# Fitting a minibinder to a MarR-type protein

The target is an HTH marR-type domain-containing protein, from a family known for regulating transcription. The binding site was a largely helical surface, where hydrophobic patches lay among charged side chains.

Target sequence: MTRQQVATVGPVDEPRWLDEREARVWHAYLDLNRELHGALERQLVRDSGLSNADYSLLAPLSEAPDGLVRSRELGVLVGWERSRLSHQVGRMEKRGLVAREECPEDARGSMVRLTPAGRAAIEAAAPAHVRTVRRYLFDVLSADELDVMDRAFTRVLARIEAD

Starting minibinder, 91 residues: GPTKAEAIEEVRRMLASVPSMSRAEIKAEIRRFRRLLQEAAPETRGIYYLAVQLLRPLVKQKSEDLLRYARHRVDGYEREGPKALQRHLRP

Every structure and every effect on binding described here came from computation, and none was measured.

In the starting complex, the binder's helix 2 lay against target Ala158 and Glu161. The end of helix 3, the following loop and helix 4 covered the target from Glu63 to Leu77, and the binder's C-terminal tail reached target Tyr55, Ala59 and the helix carrying Ile122 and Val130. Each trial made substitutions in the current lead, the best binder up to that point, and was compared with it.

## Helix 2 and the loop into helix 4

Trial 1 made R34A+S63Y, and computed binding went down. Binder Arg34, on helix 2, had formed a salt bridge with target Glu161. Alanine still touched target Ala158 and Glu161 but had no charge to offer. In the loop, binder Ser63 had hydrogen-bonded to target Glu73, whereas tyrosine lay across target Arg72, Glu73 and Val76 without that bond. Nearby binder Gln61 also lost its hold on target Arg72 and Glu73. The lost polar interactions may have been the cost, but the two substitutions could not be judged separately.

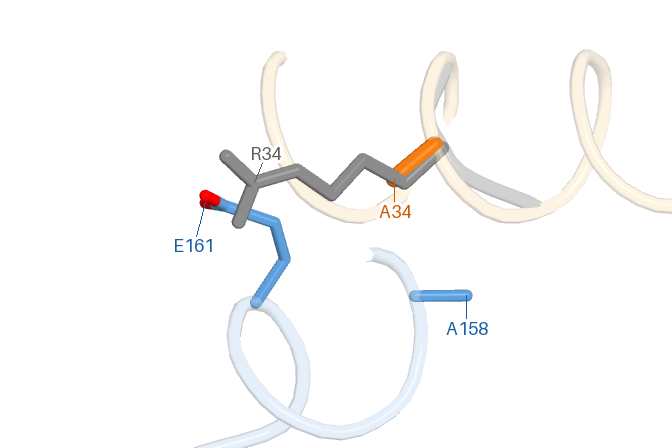
R34A beside target Ala158 and Glu161, with the old binder laid onto the new pose, the old side chain in gray, the new one in orange and target residues in blue. These views use one predicted model apiece and draw its polar contacts as dashes; the description keeps to bonds found in a majority of the models.

With Q61A in trial 2, computed binding stayed about the same. The binder's glutamine had rested on target Arg72 and Val76 and hydrogen-bonded to Glu73, while alanine only grazed the first two. Apparently the glutamine had contributed little overall, as often happens when a surface hydrogen bond competes with water.

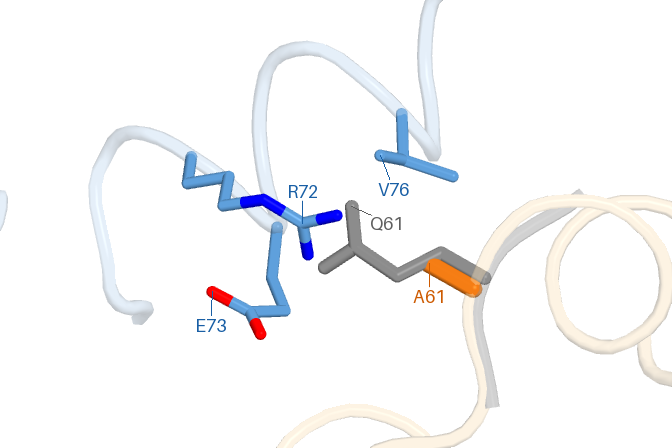
Q61A with target Arg72, Glu73 and Val76.

Computed binding went down sharply in trial 3, with S63P+L66F. Proline at binder position 63 touched target Glu73 and Val76 but could not donate the serine's hydrogen bond. On helix 4, binder Leu66 had fitted against target Glu73 and Leu77, and phenylalanine found no lasting contact there. Neighboring contacts shifted too, with binder Pro57 leaving target Leu77 and binder Arg68 gaining a bond to the target backbone. A stiffer loop, an ill-fitting ring or both may have unsettled this region.

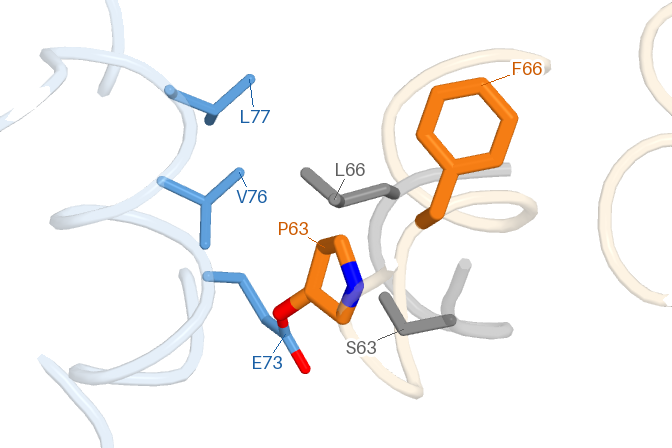
S63P+L66F with target Glu73, Val76 and Leu77.

## The tail and helix 3

Trial 4, R90I, left computed binding essentially unchanged. Binder Arg90 had only brushed target Glu63, and isoleucine settled against target His129 instead. Binder Tyr69 also picked up target Pro60, and binder His88 reached target Glu63, yet the added contacts brought no evident benefit.

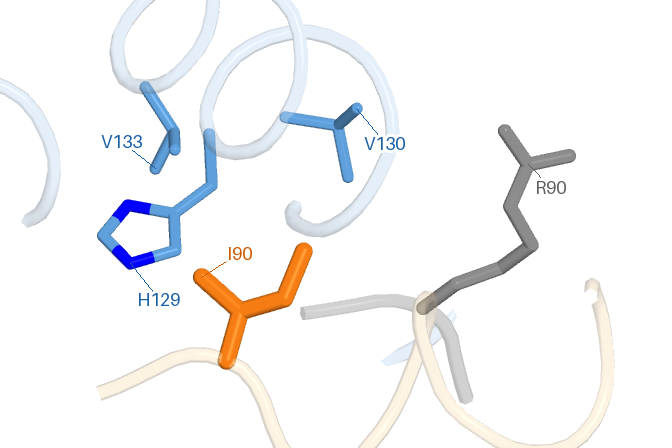
R90I near target His129, Val130 and Val133, with the old binder superposed on the new pose.

In trial 5, P57L, computed binding held level. Leucine sat on target Leu77, as the proline on the binder's helix 3 had done, so the larger hydrophobic side chain found no new partner. A salt bridge appeared between binder Arg87 and target Glu63 without changing the result.

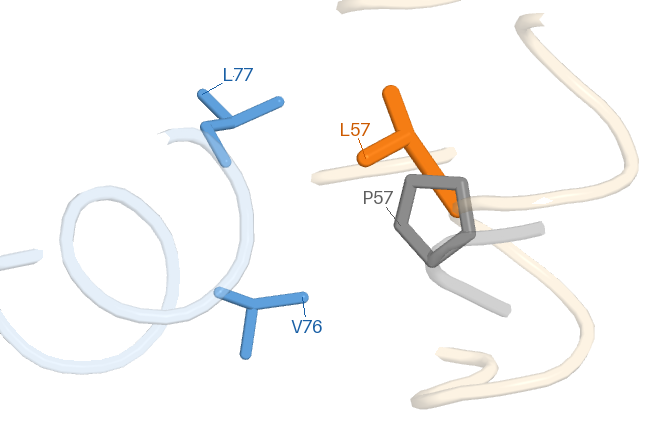
P57L beside target Val76 and Leu77.

P57V+R87W, in trial 6, made no appreciable difference to computed binding. Valine preserved the contact with target Leu77. On the binder's helix 5, Arg87 had been at the edge of contact with target Glu63, and tryptophan leaned more fully on it. A charged glutamate probably offered the indole little nonpolar surface to bury.

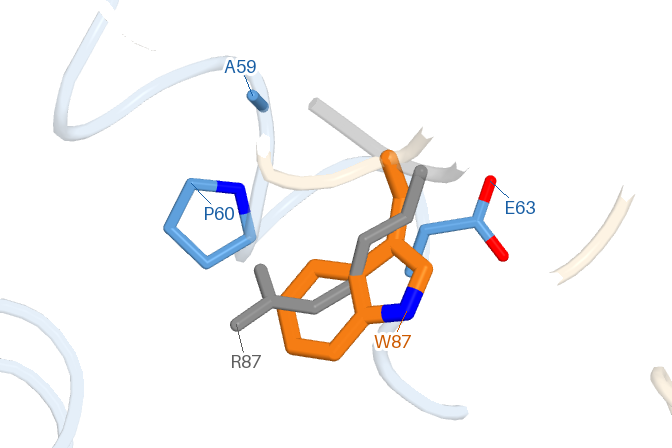
R87W with target Ala59, Pro60 and Glu63.

## The flanks of helices 2 and 4

Trial 7 combined K27Y+R68W and sent computed binding down. Binder Lys27 had been just within reach of target Glu161, and tyrosine made no persistent contact. Tryptophan at binder position 68 lay on target Pro65, as arginine had. These contacts did not explain the drop. Removing positive charges near an acidic surface might have mattered, although other binder arginines had been replaced without harm.

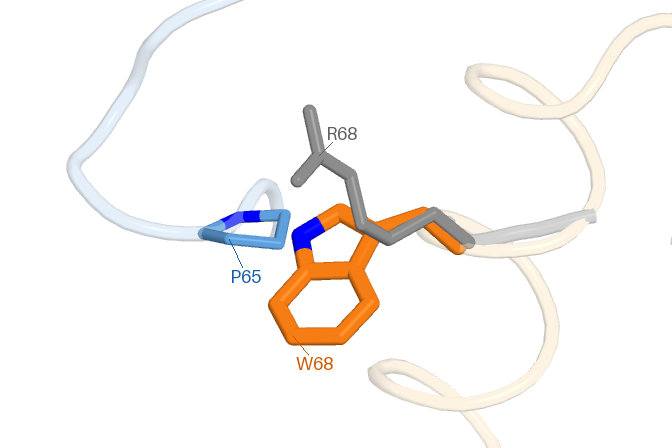
R68W against target Pro65.

Computed binding hardly moved with R34N in trial 8. The binder's asparagine kept the contact with target Ala158 and replaced the salt bridge to target Glu161 with a hydrogen bond. A full charge therefore seemed unnecessary at this position, at least when a neutral donor could meet the carboxylate.

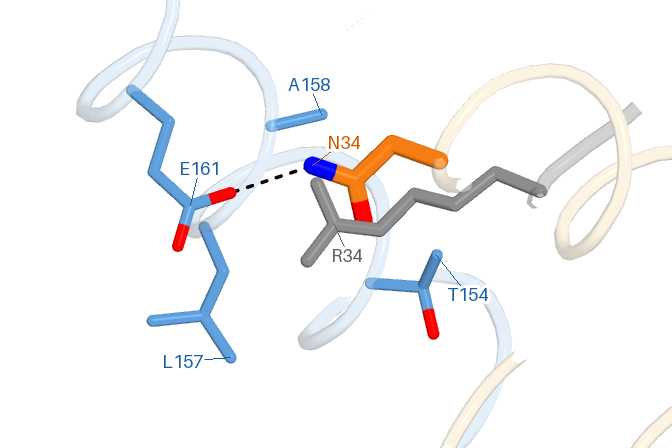
R34N with target Thr154, Leu157, Ala158 and Glu161.

## The tail and the end of helix 3

Trial 9 introduced P91Y, with no real change in computed binding. The binder's terminal proline had touched target Ile122, Glu123 and Ala126, whereas tyrosine had no stable partner. That suggested the proline had been a weak anchor at best. The starting design was still the current lead.

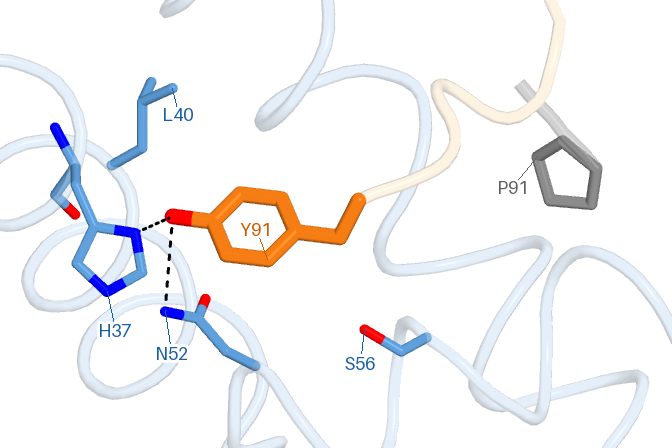
P91Y with target His37, Leu40, Asn52 and Ser56, the old binder overlaid on the new pose.

Trial 10 introduced P57A+H88F, and computed binding went up. Binder His88 had touched target Ala59 and made a backbone hydrogen bond to target Tyr55. Phenylalanine kept both interactions and also nestled against target Tyr55, Ser62, Glu63, Ile122 and Ala126. Binder Ala57, meanwhile, only skimmed target Val76 and Leu77, and binder Gln61 lost its hydrogen bond to target Glu73.

A nonpolar ring spanning a largely hydrophobic surface between target helices was a plausible source of the gain. Neither substitution was tried alone, however, so the credit belonged to the pair, and both were carried into the current lead.

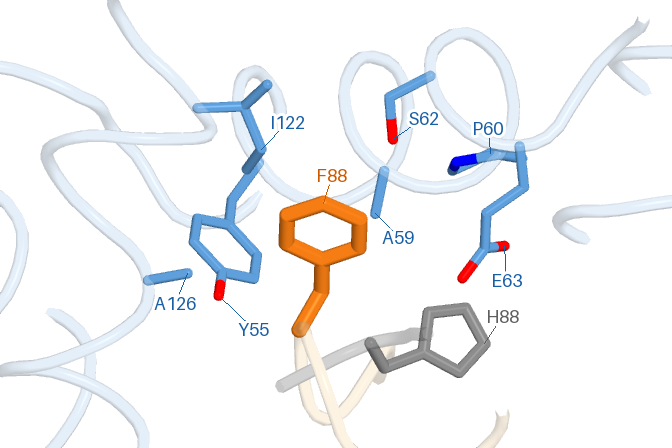
H88F among target Tyr55, Ala59, Pro60, Ser62, Glu63, Ile122 and Ala126.

## The loop over target Val76

Q61L in trial 11 took computed binding up. In the current lead, binder Gln61 had been lying on target Arg72, Glu73 and Val76 with no hydrogen bond to them. Leucine met the same residues, and probably suited the valine and the aliphatic stems of the charged side chains better than an amide did. Leu61 was kept.

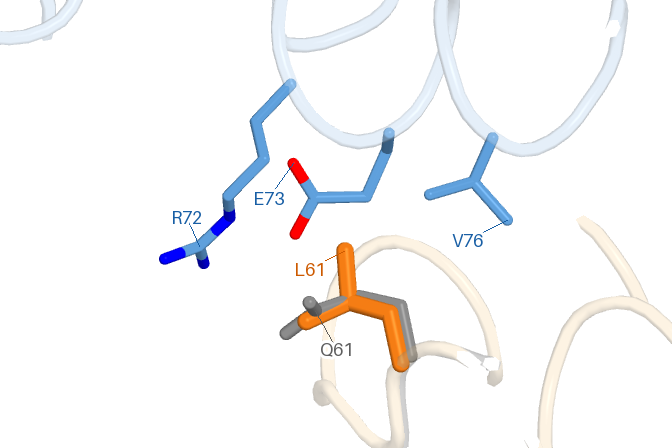
Q61L against target Arg72, Glu73 and Val76.

When trial 12 made L61F, computed binding went down. Phenylalanine still touched target Arg72, Glu73 and Val76, so no lost partner explained the result. Shape was the likelier cause, with a branched leucine fitting where a broad, rigid ring sat less comfortably. The current lead retained its leucine.

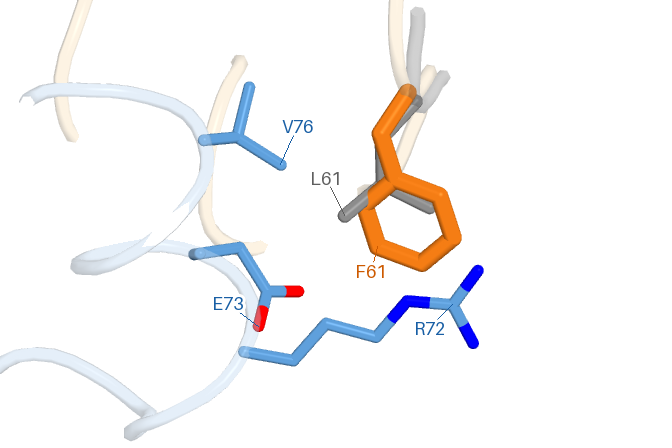
L61F against target Arg72, Glu73 and Val76.

## The tip of the tail

For L37H+P91M, in trial 13, computed binding went up. Binder position 37, on helix 2, made no sustained target contact as either leucine or histidine. Binder Pro91 had by then come to rest on target Asn52 and Tyr55, and methionine reached a different patch, formed by target Leu36, His37 and Leu40. The tail adjusted around it, with binder Arg90 moving from target Ala59 to Tyr55 and binder Phe88 releasing target Ser62.

The flexible, nonpolar methionine may have suited those leucines, though an indirect effect of the binder's new histidine could not be excluded. Both substitutions joined the current lead.

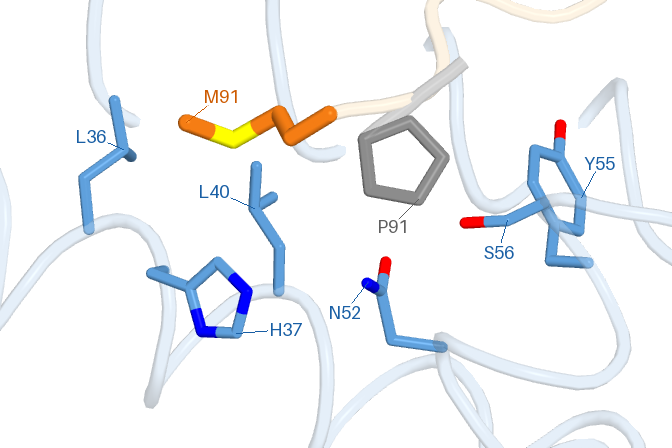
P91M with target Leu36, His37, Leu40, Asn52, Tyr55 and Ser56.

Trial 14, L89Y, drove computed binding far down. Binder Leu89 had sat against target Val130 and Val133, and tyrosine kept only Val130. Its neighbors Phe88 and Arg90 both came away from target Tyr55, and the backbone hydrogen bond from Phe88 was lost. The longer, more polar side chain probably fitted the valines poorly and displaced the tail. New contacts elsewhere, including a salt bridge from binder Arg56 to target Glu161, did not compensate, and Leu89 stayed.

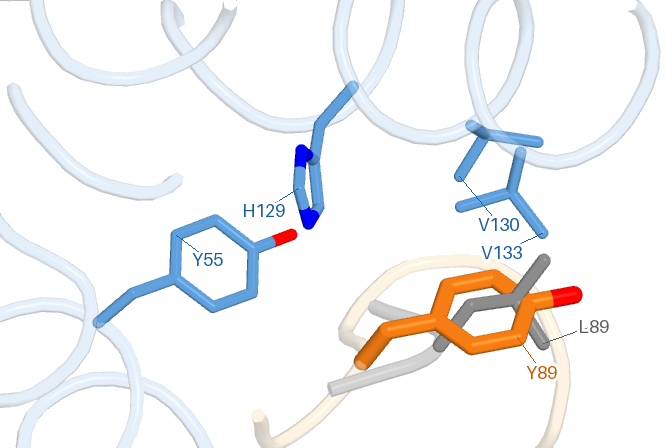
L89Y with target Tyr55, His129, Val130 and Val133.

## Helix 4 at target Glu63

With R73K in trial 15, computed binding went down steeply. Like binder Arg73, lysine lay against target Glu63 and formed a salt bridge with it, so the local contacts did not account for the loss. Farther away, binder Phe88 again lost its packing and backbone hydrogen bond with target Tyr55, while binder Arg56 again paired with target Glu161. Arginine's broad guanidinium group may have held a geometry that let the tail seat properly. The substitution was not kept.

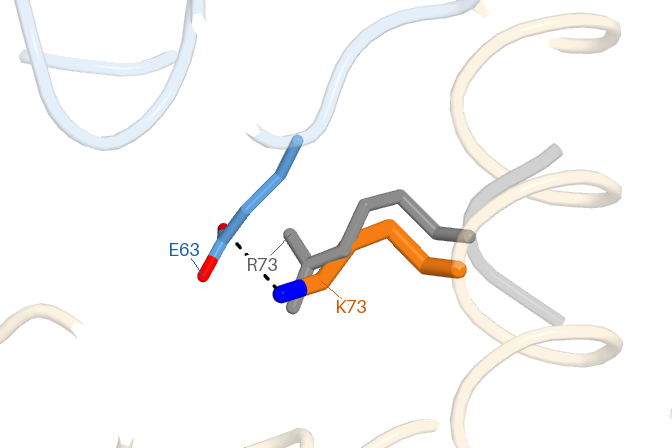
R73K beside target Glu63.

## The whole interface

The best design was the one from trial 13, carrying L37H+P57A+Q61L+H88F+P91M. Its computed binding was far above that of the starting design, and its interface was predicted with confidence.

Final sequence: GPTKAEAIEEVRRMLASVPSMSRAEIKAEIRRFRRLHQEAAPETRGIYYLAVQLLRALVKLKSEDLLRYARHRVDGYEREGPKALQRFLRM

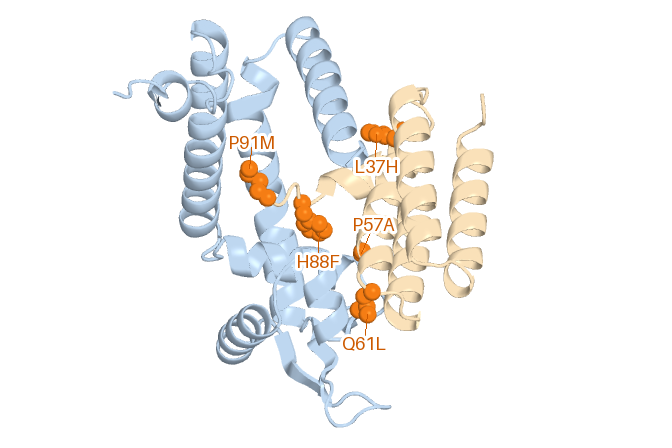
The final complex, with the target in pale blue, the binder in pale orange and the side chains that differ from the start as orange spheres.

Against this target, the predictions favored a binder tail with well-fitted hydrophobic side chains. Binder Phe88 lay among target Tyr55, Ala59, Ile122 and Ala126, binder Leu89 on target Val130 and Val133, and binder Met91 on target Leu36, His37 and Leu40. The support for Phe88 and Met91 came only from paired substitutions.

In the middle of the interface, they favored leucine at binder position 61, over target Val76, and arginine at position 73, opposite target Glu63. Around these, the best design retained the hydrogen bond from binder Ser63 to target Glu73, the salt bridge from binder Asp65 to target Arg70, and binder Leu66 and Tyr69 against target Leu77. Binder positions 57, 87 and 90 were more tolerant, and position 34 accepted a neutral hydrogen-bond donor.

The predictions argued against phenylalanine at binder position 61, tyrosine at 89 and lysine at 73, and against the pairs R34A+S63Y, S63P+L66F and K27Y+R68W. Added bulk alone was not rewarded: the favored side chains matched the shape of their patch and left the tail seated against target Tyr55.